# Substitutions in a minibinder against a Nocardia NTF2 family protein

The target was a nuclear transport factor 2 family protein from Nocardia. Its site combined strand residues, one side of a helix and several loops, and the binder was a 65-residue miniprotein with three helices.

Target sequence: MPGKLGRGPANPLANVTGMSEISDVADRLAIIETITKMFVYCDQKRWDDLLGVFTEKVDFDGGFGGAAAVRDAADIVGDWRTGLGDLDALQHQSGNHLIELRGDTAKVHADSIAVHVKNDAVHGKTRTFIGSYDLAVERGGDGWRVSKFHYLLKAIEGNADLT

Starting binder: NFEVKKAFVGMPFELKKVAVHHPSPEFREEAKKLLKELQELFHAGKDEEVLELIAEVEAKIAANQ

Structure prediction before any mutation:
């Protein structure tokens, strides 16, 4: 049966599927970038930039024995400024991202090895934290932000309090 | 001992926060003294005394919320 000439435009479902796959890749890269910023800004003591990595309120567990709680990001970053701000060096090396993307939210697993240095410490100049993160991120008006920060500390080496 | 190190490393962070930010000048000074005592016990290897003092510090922080 001939006569299928003049058929209309391309299948719009194929175009939507292609755009959805590209959007998912971009989202995954942006999520990794956001988590990378969290560690880099902390290491560089860029506290105002670090604050912008988080949603205003964060489901937080710092991993040192307290119960998880929703906290203001400003208070969390303030705690890190107080506890880390006078160290001579900070280096968080992170990776092993496993991302469960669901539209405008994602769950992310990451691991890190973090070294902290205090040159005048009497009992040793460094400590090393080995641990994992159970994170959540959500899309906002200007990118992804971390809304859940649960740290699982696995090991501590070196001088635990840098004194 | 990992569990002692884990309990210890978080407590100096909490005590420094209290010593800088708590509204009571008296409790800020007490936090500094507790931190020093805790650090001395830890570096002396007195693990049981470290855990006992951590429990005391946690109770004092809760009482001074």
């Amino acid at each position: 049966m001939p006569g299928k000439l003049g058929r209309g435009p391309a299948n719009p479902l194929a175009n939507v599927t292609g755009m959805s796959e590209i959007s998912d890749v971009a989202d995954r890269l942006a999520i990794i970038e956001t988590i990378t910023k969290m560690f880099v800004y902390c290491d560089q003591k860029r506290w105002d930039d670090l604050l912008g990595v988080f949603t205003e309120k964060v489901d937080f567990d710092g991993g040192f024995g307290g119960a998880a709680a929703v906290r203001d990001a400003a208070d969390i970053v303030g705690d890190w400024r107080t506890g880390l701000g006078d160290l001579d060096a900070l280096q968080h090396q992170s990776g092993n991202h496993l991302i469960e993307l669901r539209g405008d939210t994602a769950k992310v697993h990451a691991d890190s090895i973090a070294v902290h240095v205090k040159n005048d410490a009497v009992h040793g100049k460094t400590r090393t934290f080995i641990g994992s993160y159970d994170l959540a991120v959500e899309r906002g008006g200007d990118g992804w932000r971390v809304s859940k920060f649960h740290y699982l500390l696995k090991a501590i080496e070196g001088n635990a309090d840098l004194t | 001992n990992f569990e002692v190190k884990k309990a210890f490393v978080g407590m100096p962070f909490e005590l420094k926060k209290v010593a800088v930010h708590h509204p009571s000048p008296e409790f800020r000074e007490e936090a500094k003294k507790l931190l020093k005592e805790l650090q001395e016990l830890f570096h002396a290897g007195k693990d049981e005394e470290v855990l006992e003092l951590i429990a005391e510090v946690e109770a004092k922080i809760a009482a001074n919320q």

Binder helix 1 made most of the initial contacts. Its F2, K5 and K6 lay along the target strand from L153 to I156, F8 met target A160 and D161, V9 met target F64 and F129, and F13 and K17 faced the target helix around D79. From binder helix 2, F42 and H43 reached the target's C-terminal loop. All structures and binding changes here were computed, not measured.

## 1. F2L and K17N

Binder F2 rested on target L153, K154, A155 and I156, while binder K17 formed a salt bridge with target D79. Together, F2L and K17N weakened predicted binding.

The mutant could not be placed reliably on the target. A smaller hydrophobic side chain or the missing positive charge could have been responsible, and the starting design remained the running best.

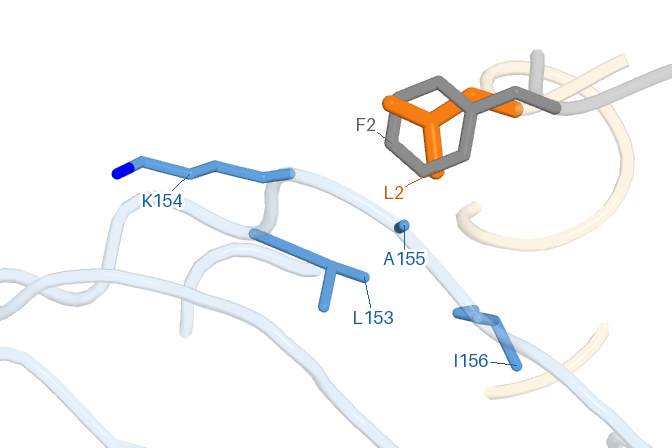
F2L, with the old side chain in gray, the new one in orange, and target L153, K154, A155 and I156 in blue. These views use one predicted model apiece and draw its polar contacts as dashes; a bond that most other predictions lack is treated as absent in the text.

## 2. H43L

Binder H43, on helix 2, packed against target H123 and D161 and hydrogen bonded to D161 and T163. The predicted outcome of H43L for engagement of the target was a loss.

No dependable bound arrangement emerged, and the substitution was dropped. A leucine side chain cannot hydrogen bond, so it probably made a poor partner for this polar patch.

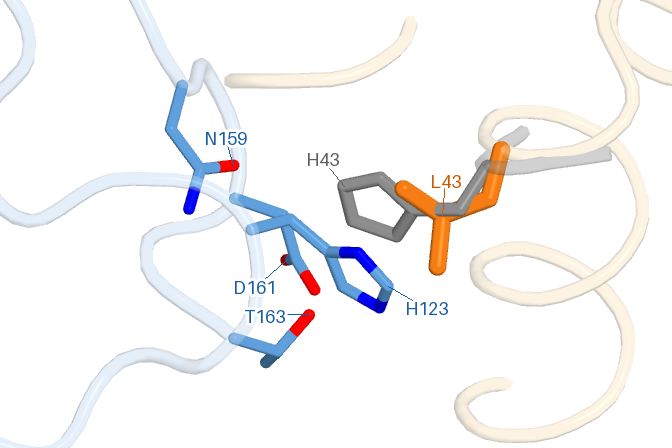
H43L beside target H123, N159, D161 and T163.

## 3. A7K and F8H

On binder helix 1, A7 had no lasting target contact, and F8 lay against target A160 and D161. Relative to the running best, A7K with F8H seemed to favor complex formation in the prediction.

K7 stayed clear of the target, whereas H8 packed against D161 and hydrogen bonded to it. Binder K6 also gained contact with target F64, and binder Q39 with target T163. A polar ring plausibly suited the aspartate better than phenylalanine did, although neither substitution was tested alone. Both were carried forward.

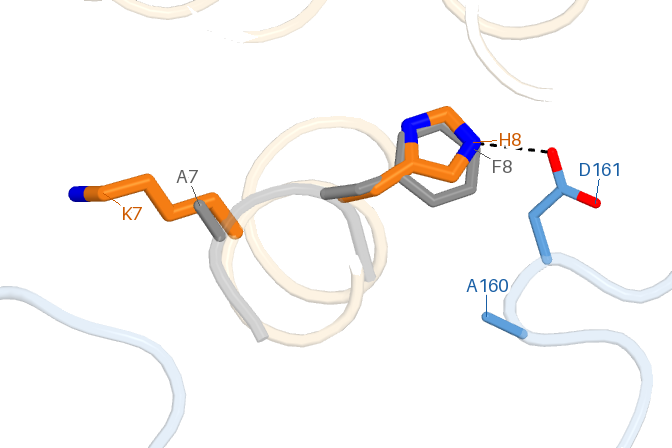
F8H and A7K, with target A160 and D161.

## 4. F2L and H43Y

Binder F2 covered the target strand from L153 to I156, and binder H43 hydrogen bonded to target D161 and T163. Compared with the running best, the mutant carrying F2L and H43Y was expected to bind far more weakly.

Its position on the target was too uncertain to read contacts from. Tyrosine may have been too bulky to reproduce histidine's bonds, but F2L could also have contributed. Neither was kept.

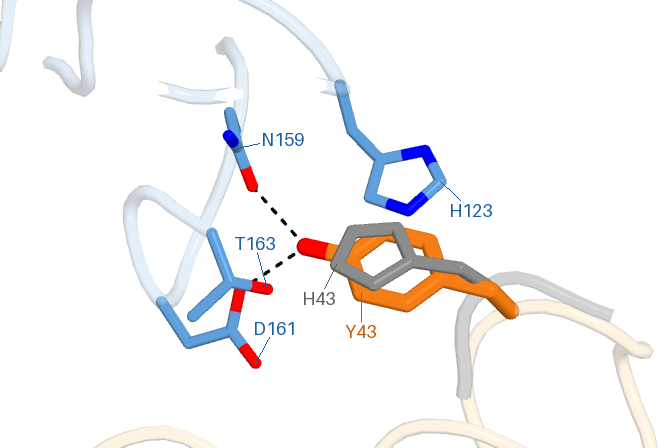
H43Y near target H123, N159, D161 and T163.

## 5. F13W

Binder F13 leaned on D79 and G83 of the target helix. With F13W on the binder, computed binding was about flat against the running best.

Tryptophan retained both contacts and reached target W80 as well. The extra aromatic surface apparently brought little net benefit, and F13 stayed.

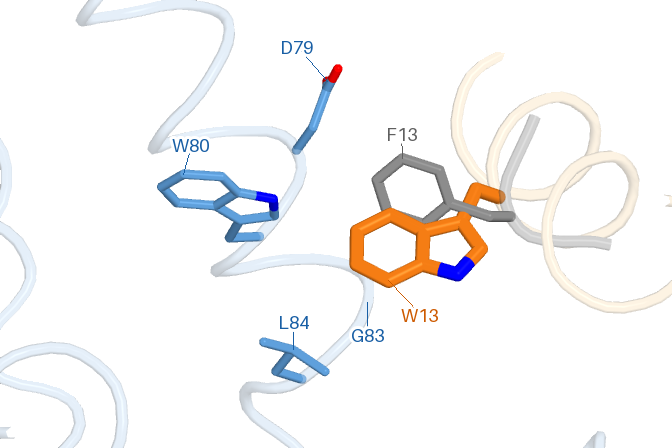
F13W with target D79, W80, G83 and L84.

## 6. A62K

Binder A62 sat on helix 3 without any consistent target contact. A62K was predicted to be roughly neutral for binding.

The lysine found no target partner either, which probably explained why its charge made little difference. The running best was unchanged.

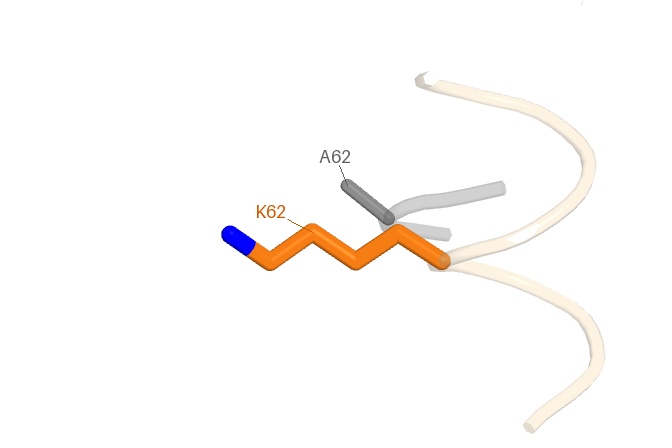
A62K, with no target residue near enough to show.

## 7. K5W and K16N

Binder K5 packed against target I156, while binder K16 only grazed target T82 and G83. K5W with K16N weakened modelled binding.

W5 still lay on I156 without gaining a partner, and N16 merely brushed T82. These similar contacts did not explain the loss, though removing positive charges near an acidic target surface may have mattered. The pair was discarded.

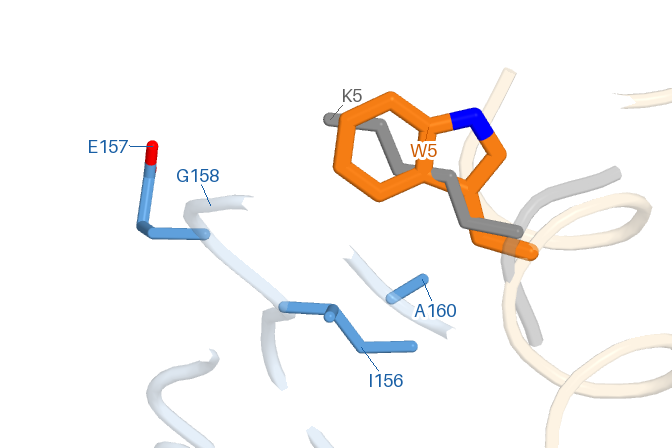
K5W alongside target I156, E157, G158 and A160.

## 8. G10N

Binder G10, in helix 1, made only glancing contact with target loop residue F64. The computed outcome of G10N for engagement of the target was an improvement.

N10 packed against F64, and binder F13 gained contact with target T82. Adding a side chain probably filled space beside the aromatic ring, and replacing flexible glycine may also have steadied the helix. G10N joined the running best.

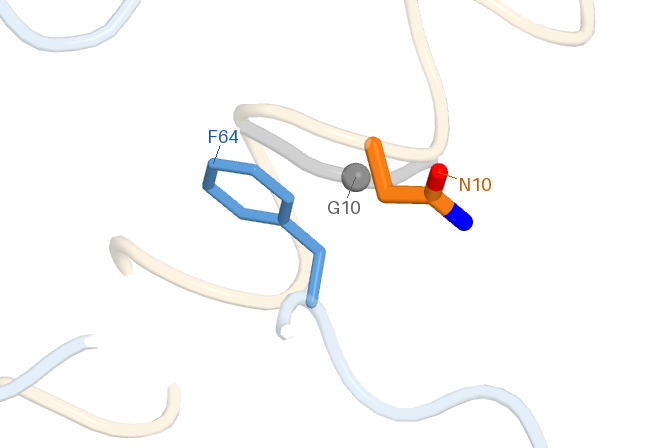
G10N next to target F64.

## 9. K5R

Binder K5 now touched target I156 and A160. In the prediction, K5R seemed to leave complex formation essentially unaffected.

R5 packed against I156 and hydrogen bonded to the target backbone at I156 and G158. However, it no longer met A160, and binder F13 lost target T82. The gains and losses may have cancelled, and K5 was retained.

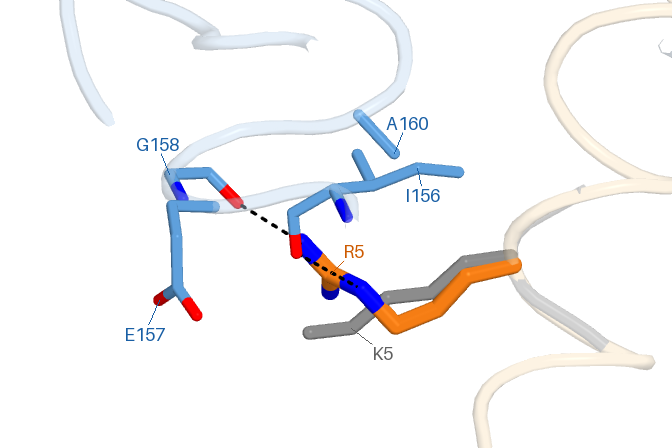
K5R with target I156, E157, G158 and A160.

## 10. K6L and K17R

Binder K6 lay against target F64 and L153, while binder K17 both packed against target D79 and formed a salt bridge with it. The mutant with K6L and K17R was expected to bind much more weakly than the running best.

L6 kept F64 but lost L153, and R17 kept the salt bridge without the packing. Binder Q39 also lost target T163. Lysine's long, unbranched chain may have fitted better at either position or both, and both lysines stayed.

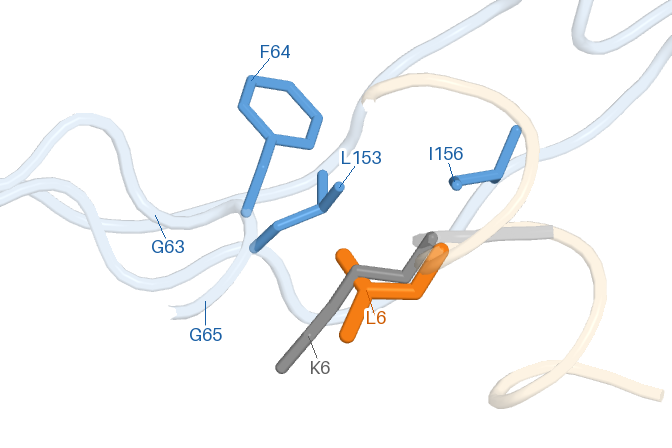
K6L among target G63, F64, G65, L153 and I156.

## 11. V57I

Binder V57, on helix 3, had no persistent contact with the target. With V57I, predicted binding stayed about level with the running best.

Isoleucine likewise remained off the interface, so its extra carbon presumably had nothing to offer the target. It was not adopted.

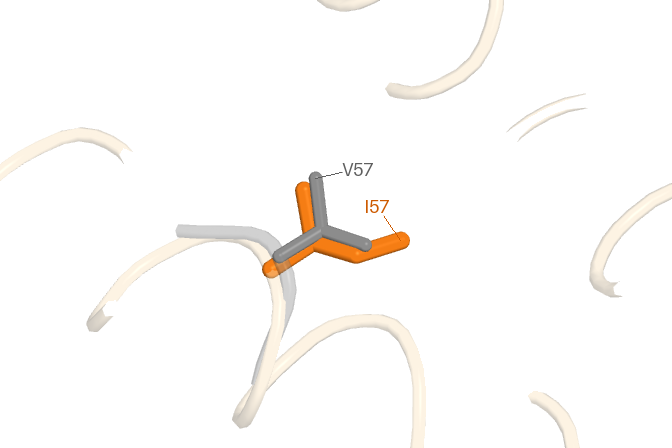
V57I, with no target residue within drawing distance.

## 12. P12M

Binder P12 sat within helix 1 and had no stable target contact. P12M was predicted to be strongly beneficial for binding relative to the running best.

M12 packed against target D161. Farther along the helix, binder K16 packed against target T82 and binder H21 hydrogen bonded to it, while binder V9 and F13 lost target F129 and T82, respectively. Proline lacks the backbone NH needed for regular helical hydrogen bonding, so its removal may have let the helix settle differently. That effect could not be separated from methionine's own contact. P12M was carried forward.

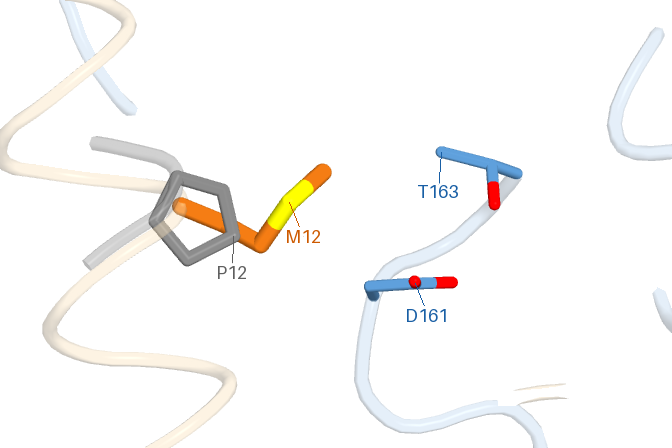
P12M beside target D161 and T163.

## 13. H43K

Binder H43 still contacted target H123 and hydrogen bonded to target D161 and T163. H43K weakened predicted binding.

K43 packed against H123 and T163, hydrogen bonded to target N159 and formed a salt bridge with D161, which binder F42 now touched too. These favorable-looking contacts did not account for the loss. Perhaps the compact histidine ring positioned its bonds better than a flexible lysine could. H43 stayed.

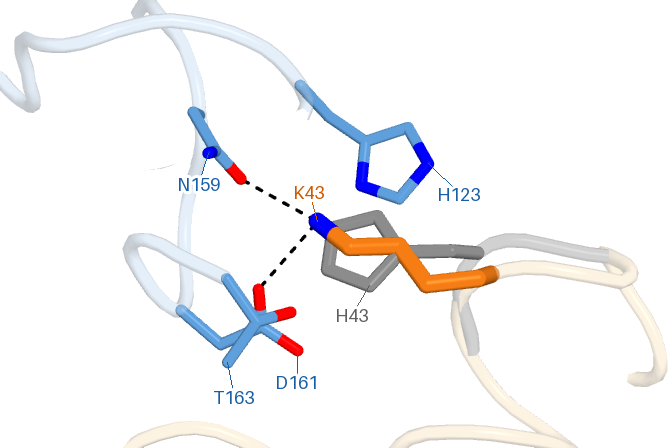
H43K with target H123, N159, D161 and T163.

## 14. K5H and F13H

Binder K5 packed against target I156 and hydrogen bonded to its backbone, while binder F13 rested on target G83. The modelled outcome of K5H with F13H was little change in engagement.

H5 only skimmed target I156 and A160, but H13 packed against target D79 and hydrogen bonded to its backbone. Binder F42 also gained target D161. Either both positions were tolerant or their effects offset each other, and neither substitution was kept.

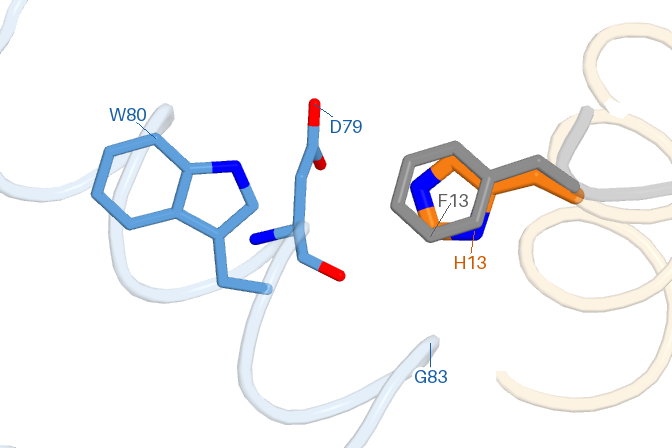
F13H near target D79, W80 and G83.

## 15. F2M

Binder F2 spanned target L153, K154, A155 and I156. Relative to the running best, F2M seemed to leave predicted complex formation about the same.

M2 retained all but K154, while binder K6 lost target L153. Flexible methionine apparently covered the hydrophobic strand residues adequately, suggesting that an aromatic ring was not essential. The running best kept F2.

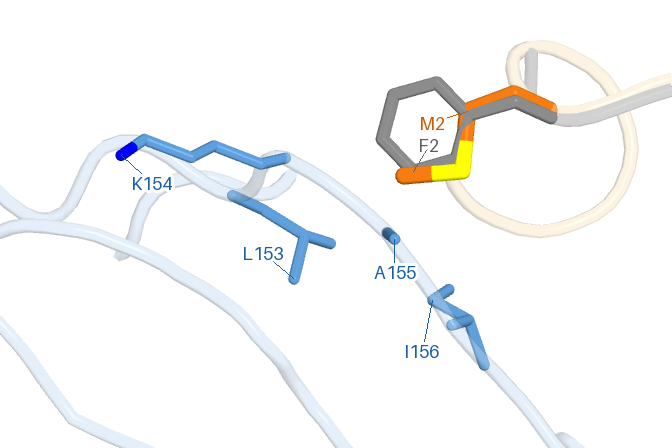
F2M against target L153, K154, A155 and I156.

## 16. K16G and H43S

Binder K16 packed against target T82, hydrogen bonded to its backbone and formed a salt bridge with target D86. Binder H43 engaged target H123, D161 and T163. The mutant with K16G and H43S was expected to bind far more weakly than the running best.

G16 scarcely reached T82, and S43 only brushed H123. Binder K17 gained target T82 and binder F42 gained target D161, evidently without compensating. Stripping polar bonds from separate parts of the site probably caused the drop, with each substitution's share unknown. Both were rejected.

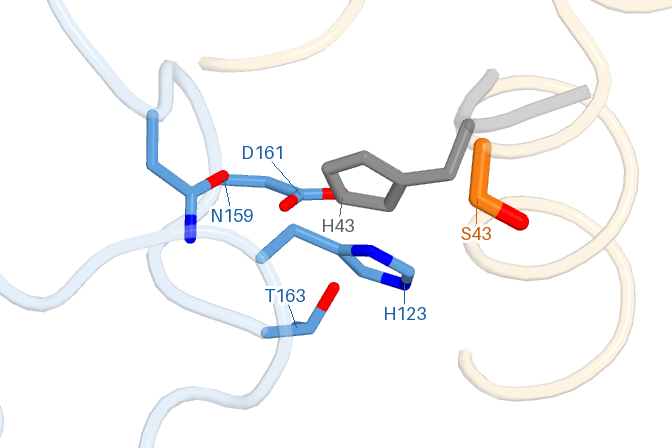
H43S with target H123, N159, D161 and T163.

## What the target wanted from a binder

The best design carried A7K, F8H, G10N and P12M. It was predicted to bind far better than the start, with a confidently modelled interface.

Final binder: NFEVKKKHVNMMFELKKVAVHHPSPEFREEAKKLLKELQELFHAGKDEEVLELIAEVEAKIAANQ

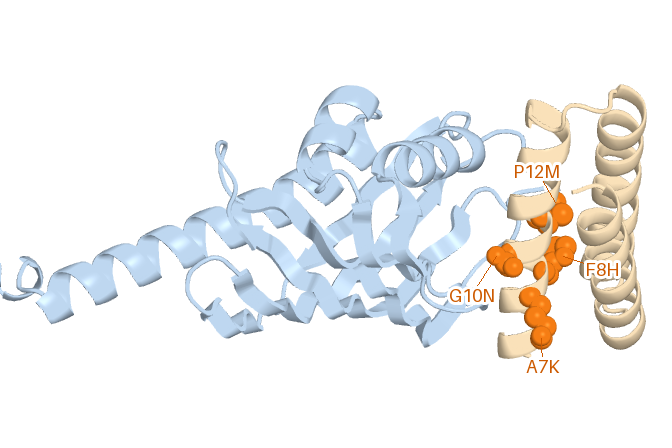
The final complex, with the target in pale blue, the binder in pale orange and the side chains changed from the start as orange spheres.

The predictions favored hydrophobic coverage of the target strand by phenylalanine or methionine at binder position 2, with lysine or arginine at position 5. Binder K6, V9 and N10 covered target F64. Around target D161, the favored design used hydrogen-bonding histidines at binder positions 8 and 43, supported by packing from M12, Q39 and F42. Along the target helix and adjoining loop, binder K17 and K16 paired with target D79 and D86, binder H21 bonded to target T82, and position 13 accepted several ring side chains.

The predictions argued against glycine at binder position 10, proline at 12 and replacing H43, even with a residue able to form a salt bridge. F2L, K5W and the replacements of K6, K16 and K17 appeared only in losing pairs, so those warnings were less certain. The substitutions tried on helix 3, away from the interface, offered no predicted gain.